Researcher: Which surface does this minibinder cover on its target, the UPF0125 protein GCM10010995_14640 from Fastidiosibacteraceae?

Target: MKVEVIYANPQEQKLYQLECDKNTTVRDVITQSGVLSDFPEIDLMTQSIGIYSEVVTLDHIVKPDDRIEIYRKLIIDPKDARRIRAEEKRKKDGLKLFGA

Starting binder: SMTTEDVKEIRAKGLGFTPEDVDKMVKFLEENPDFVVFVRNELLEAIAESGRPEKFLAHLEELKERYSGRMRRFVRRAIREVKKMIAQ

In silico complex, binder last:
């Protein structure tokens, strides 16, 4: 049966299409898709997974034509979001070390 | 029509992010359904970065009623995530 996996980070989004047998878990589809090799920042222990916007577990058995969505964790506290975003961009962009 | 760069620019408005901007992002997703994870990320980050996530909740509920199927489920999931932001 045909299934898909979608992941996105700030730089890109990628769609994976693969075939799997009946009784294949979400975990096995994700592992077989190659998404974990392409995006090493994915941590299945901490990130939410959905199928058509419904959250599922890694042990969930996929159905034909399921599209697995790997969600990046939202790190923003709304009351601090503006300050944290500005600080992260300045510090993580390496403003002190450009080209280093 | 909108591109992924246009969505990123809308997300970057910070305090200037509005309910109309939500409509633009959701319309982009409707036209580009393969970008569901990208749009989810940008929408939720923008709502959080606005500093006023509660101001979007009534608008999202109205928006949900204008959609069916997978788009309605997307908006419903966004509502659930915004409620989590408010409850923190």
């Amino acid at each position: 049966m045909k299934v898909e996996v979608i992941y996105a980070n700030p730089q890109e989004q990628k769609l994976y299409q693969l075939e799997c047998d009946k009784n294949t878990t979400v975990r096995d589809v994700i592992t077989q898709s190659g998404v974990l090799s392409d995006f090493p920042e994915i941590d299945l222990m901490t990130q939410s997974i959905g199928i058509y916007s419904e959250v599922v577990t890694l042990d969930h058995i996929v159905k034909p034509d399921d599209r697995i969505e790997i969600y990046r964790k939202l790190i923003i506290d709304p009351k601090d979001a503006r300050r944290i975003r500005a600080e992260e961009k300045r510090k993580k962009d390496g403003l002190k070390l450009f080209g280093a | 029509s909108m591109t992924t760069e246009d969505v990123k620019e809308i997300r970057a408005k910070g305090l200037g992010f509005t309910p109309e901007d939500v409509d633009k992002m959701v319309k982009f997703l409707e036209e580009n359904p393969d970008f569901v994870v990208f749009v989810r990320n940008e929408l939720l980050e923008a709502i959080a970065e606005s500093g006023r996530p509660e101001k979007f909740l009534a608008h999202l509920e109205e928006l949900k009623e204008r959609y069916s199927g997978r788009m309605r489920r997307f908006v419903r999931r966004a509502i659930r995530e915004v409620k989590k932001m408010i409850a923190q």

Modeller: It covers several strands and neighbouring loops, reaching toward a helix, mainly through its own third and fifth helices. All structures and binding changes here are computed predictions, not measurements.

Researcher: What does Arg77 to Asn do in the binder's fifth helix?

Modeller: It is superior by the score and becomes the parent sequence. Arginine hydrogen-bonds to the backbone of target Ser53, whereas asparagine only grazes that residue and Val55. The contacts leave the gain unexplained.

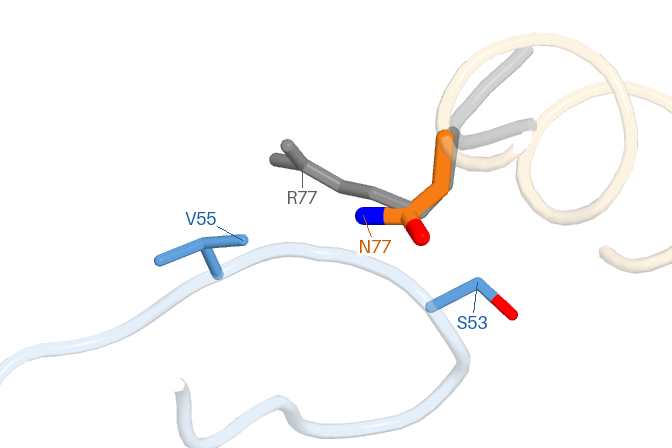
Arg77 to Asn near target Ser53 and Val55, with the old side chain gray, the new one orange and target residues blue. Each close-up shows one of several predicted models, with close polar atoms joined by dashes; the text follows the consensus of the predictions, so the two can differ.

Researcher: And Glu45 to Met, in the third helix?

Modeller: The predicted effect is strongly negative. Glutamate forms a salt bridge with target Arg72 and hydrogen-bonds to the backbone of Ile75 and Ile76. Methionine keeps only the packing against Leu74, probably leaving that loop's polar groups without a partner.

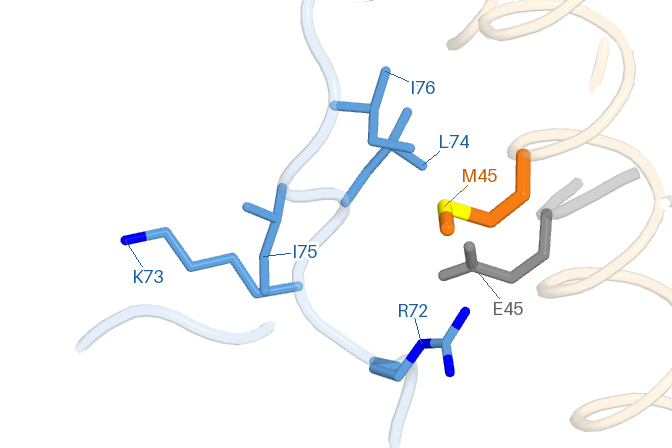
Glu45 to Met beside target Arg72, Leu74, Ile75 and Ile76.

Researcher: What about Phe38 to Ser, Ser50 to Tyr and Gly51 to Tyr together?

Modeller: That set is inferior by the score. Ser38 still hydrogen-bonds to target Gln13, and both tyrosines merely brush target Arg82 and Arg85. This round cannot separate their effects.

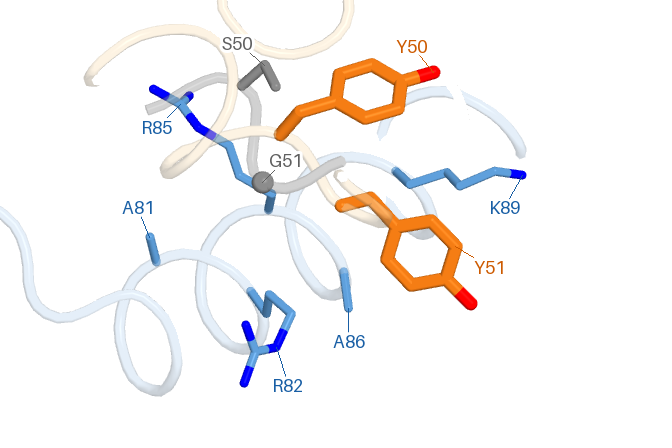
Ser50 to Tyr and Gly51 to Tyr near target Ala81, Arg82 and Arg85.

Researcher: How does Arg70 to Met fare, in the fifth helix?

Modeller: Its predicted effect is negative. Both side chains lie against target Tyr52, and neighbouring binder residues even gain contacts, so the cause is unclear.

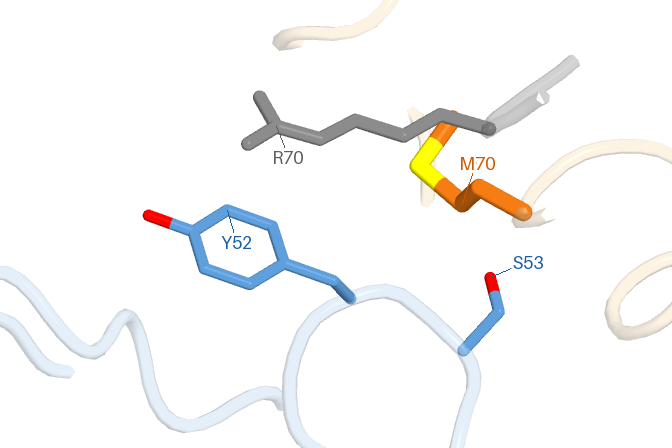
Arg70 to Met beside target Tyr52 and Ser53.

Researcher: And Glu42 to Trp, in the third helix?

Modeller: By the score, it is inferior. Like glutamate, tryptophan hardly reaches target Arg72. Binder Phe38 gains packing, but binder Val37 loses target Ile6 and Tyr7, suggesting that the bulky ring shifts the helix.

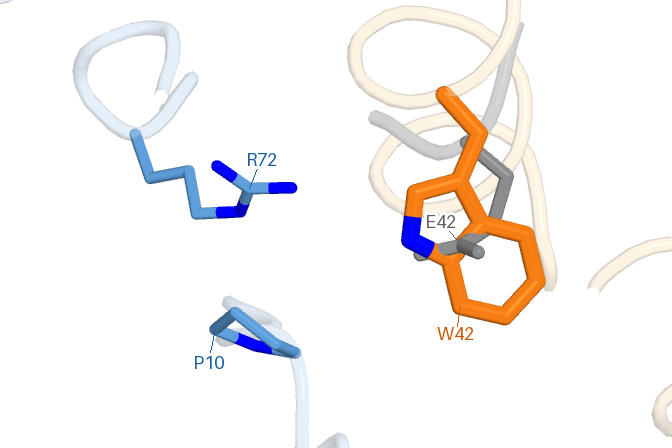
Glu42 to Trp near target Pro10 and Arg72.

Researcher: What does Ser50 to Tyr do alone?

Modeller: The predicted effect is positive, and it is carried forward. Serine scarcely reaches target Arg85, while tyrosine packs against it and hydrogen-bonds through both backbone and side chain. Aromatic rings suit arginine's flat, charged end. The earlier loss therefore seems to involve the accompanying substitutions.

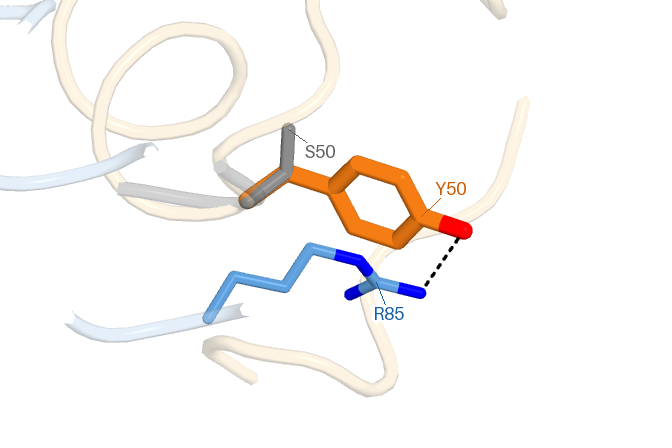
Ser50 to Tyr beside target Arg85.

Researcher: Next, Asp34 to Lys, Glu49 to Lys and Arg70 to Tyr?

Modeller: Together they are inferior by the score. Lys49 keeps contact with target Ile76, and Tyr70 adds a hydrogen bond to target Arg67. However, reversing the charge at binder loop position 34 removes a salt bridge to that arginine, one plausible cost.

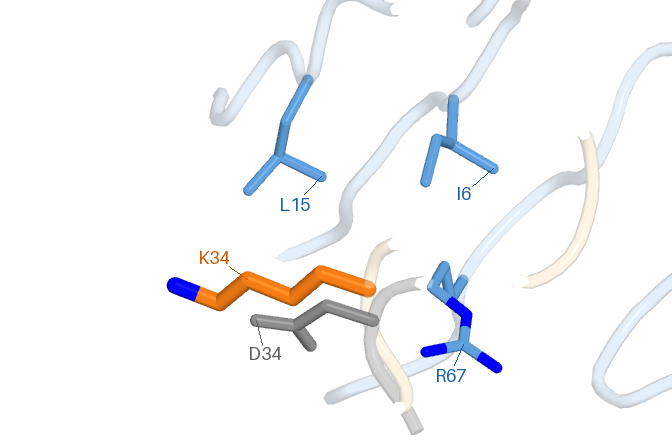
Asp34 to Lys near target Ile6, Leu15 and Arg67.

Researcher: What about Glu42 to Asp, Glu49 to Leu and Gln88 to His?

Modeller: The predicted effect is large and negative. Asp42 gains a salt bridge to target Arg72, and Leu49 reaches target Ile84, but His88 lets go of target Pro78. Binder Glu45 also loses its hydrogen bond to the target's Ile76 backbone, and binder Tyr50 its packing. Those losses may outweigh the gains.

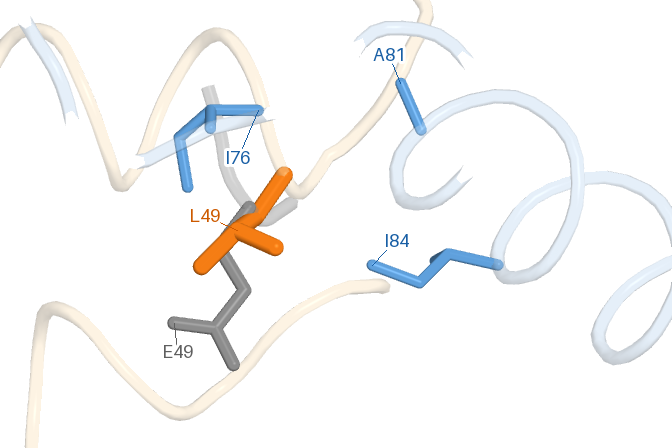
Glu49 to Leu near target Ile76, Ala81 and Ile84.

Researcher: And Glu54 to Arg, in the binder's fourth helix?

Modeller: The score rates it inferior. The salt bridge with target Arg82 disappears, and binder Tyr50 and Arg52 stop packing against target Arg85. Another positive charge probably suits this arginine-rich helix poorly.

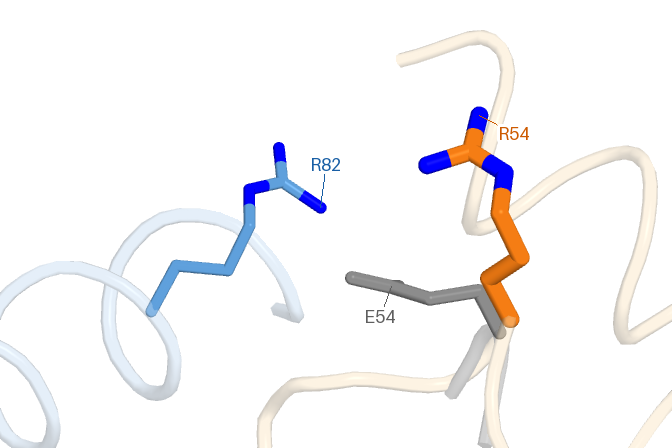
Binder Glu54 to Arg near target Arg82.

Researcher: What happens with Tyr50 to Phe?

Modeller: The predicted effect is neutral, so tyrosine stays. Phenylalanine keeps the packing and backbone hydrogen bond with target Arg85, losing the side-chain bond. The ring appears to matter more than the hydroxyl.

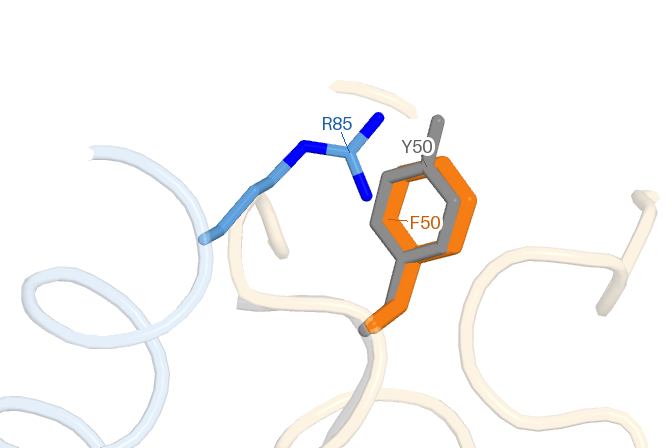
Tyr50 to Phe beside target Arg85.

Researcher: How about Lys8 to Asn, Asn41 to Glu and Lys55 to Glu?

Modeller: This set is superior by the score and joins the parent sequence. In the third helix, Glu41 trades a hydrogen bond to the target's Ala8 backbone for packing there and a salt bridge with Arg72. Asn8 and Glu55 make no lasting target contact. All three make the binder more negative, which may suit this basic surface, but none is isolated.

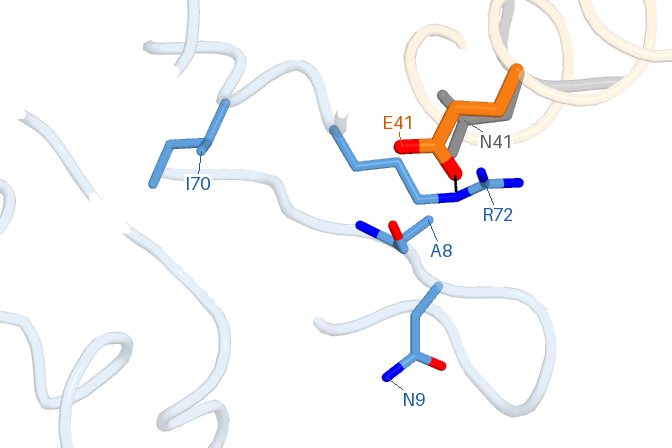
Asn41 to Glu near target Ala8, Asn9, Ile70 and Arg72.

Researcher: And Arg70 to Tyr by itself?

Modeller: The predicted effect is negative. Tyrosine rests against target Tyr52 as arginine does, so the contacts offer no clear reason.

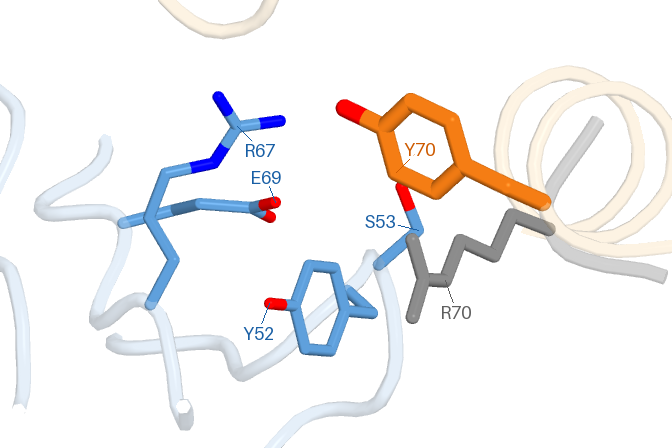
Arg70 to Tyr near target Tyr52, Ser53, Arg67 and Glu69.

Researcher: What does Arg70 to Met do in this parent sequence?

Modeller: It is again inferior by the score. Contact with target Tyr52 persists, and binder Arg73 gains packing against target Ser53. Touching Tyr52 is apparently not all that counts here.

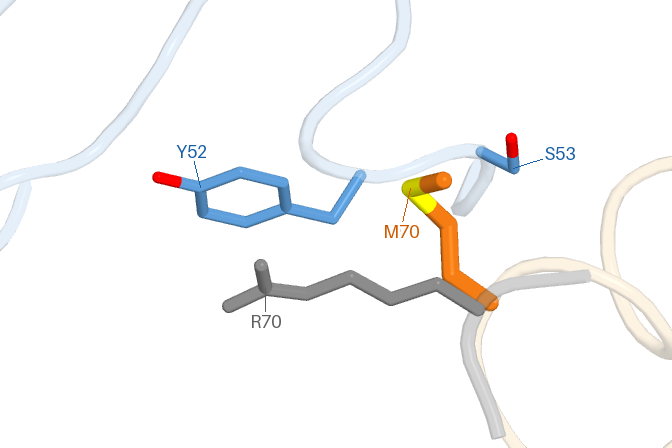
Arg70 to Met beside target Tyr52 and Ser53.

Researcher: What about Glu41 to Met, Arg52 to Lys and Ile86 to Leu?

Modeller: Their predicted effect is negative. Met41 touches target Arg72 and Leu74 without a salt bridge, Lys52 keeps a positive charge beside target Arg85, and Leu86 has no stable contact. Binder Glu54 also loses its bridge to target Arg82. Lost charge pairing may contribute.

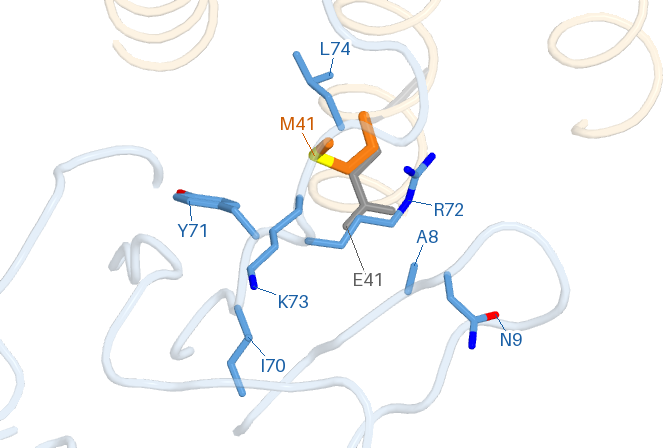
Glu41 to Met near target Ala8, Arg72 and Leu74.

Researcher: And Leu15 to Phe, Glu41 to Ala and Arg70 to Tyr?

Modeller: The combination is superior by the score and becomes the parent sequence. In a binder loop, Phe15 extends leucine's contact with target Arg85 to Ile84 and Glu88. Ala41 still touches target Arg72, whose salt bridges pass from binder positions 41 and 45 to Glu42. Binder Val37 gains target Ile70 and Tyr71, perhaps because alanine lets the helix settle closer. Since Tyr70 alone is inferior, the gain probably depends on one or both of the others.

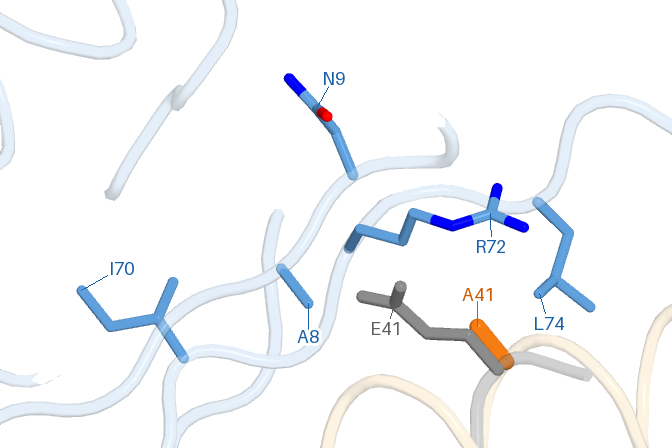
Glu41 to Ala near target Ala8, Ile70, Arg72 and Leu74.

Researcher: What does Val37 to His do, in the third helix?

Modeller: It is far inferior by the score, and no reliable bound arrangement emerges. Valine nestles among target Ile6, Tyr7, Ala8, Glu69, Ile70 and Tyr71. A larger, polar ring probably cannot fit there.

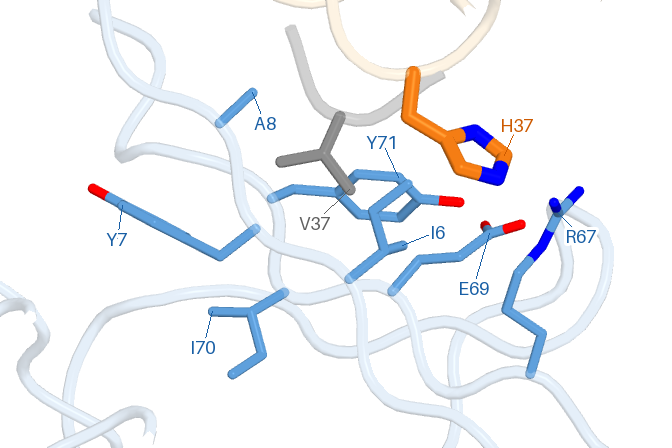
Val37 to His among target Ile6, Tyr7, Ala8, Glu69, Ile70 and Tyr71.

Researcher: And Arg40 to Ile, Tyr50 to Ser and Arg76 to Lys?

Modeller: The predicted effect is sharply negative. Ile40 still meets target Tyr71, but Ser50 loses the packing against target Arg85, and Lys76 drops the salt bridge to target Glu54. This fits the earlier preference for a ring at position 50, though the cost may be shared.

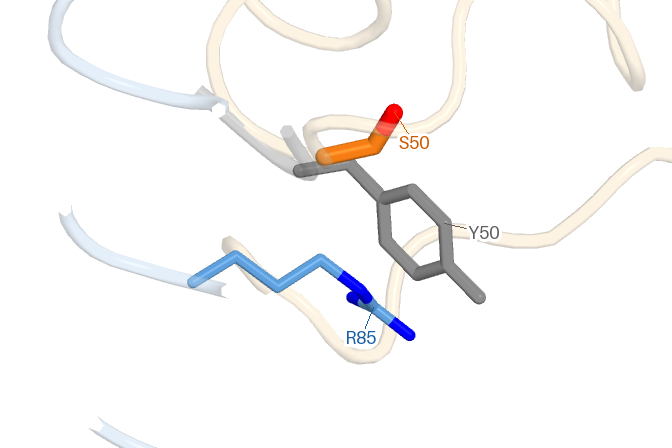
Tyr50 to Ser beside target Arg85.

Researcher: Which design is best overall?

Modeller: The one carrying Lys8 to Asn, Leu15 to Phe, Asn41 to Ala, Ser50 to Tyr, Lys55 to Glu, Arg70 to Tyr and Arg77 to Asn. It is far superior to the start by the score, with a confidently predicted interface.

Final binder: SMTTEDVNEIRAKGFGFTPEDVDKMVKFLEENPDFVVFVRAELLEAIAEYGRPEEFLAHLEELKERYSGYMRRFVRNAIREVKKMIAQ

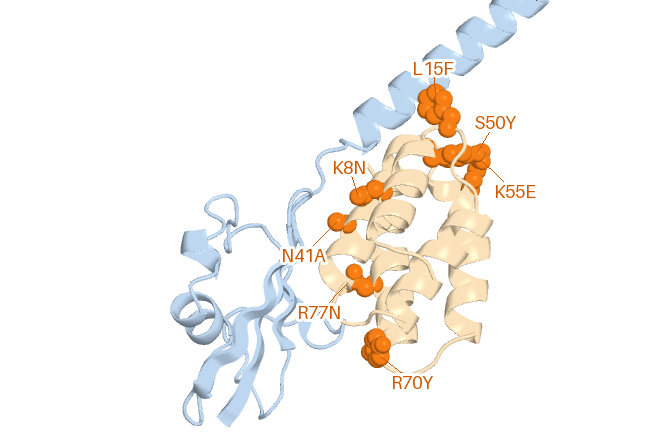
The final complex, with the target pale blue, the binder pale orange and side chains that differ from the start as orange spheres.

Researcher: So what does this target want from a binder?

Modeller: The predictions favor a compact hydrophobic residue at binder position 37 against the target's strands, glutamate at 45 for the target's Ile75 and Ile76 backbone, and an aromatic ring at 50 against target Arg85. They also favor an acid at binder position 54 facing target Arg82.

With less certainty, because the evidence comes from combined substitutions, they favor Phe15, Ala41, Asp34 facing target Arg67, and Arg76 facing target Glu54. Binder Asn77 is preferred to arginine for unclear reasons, and Tyr70 has no demonstrated benefit of its own.

The predictions argue against bulky rings at binder positions 37 and 42, trading Glu45's polar bonds for hydrophobic contact, and reversing acids that face the target's arginines.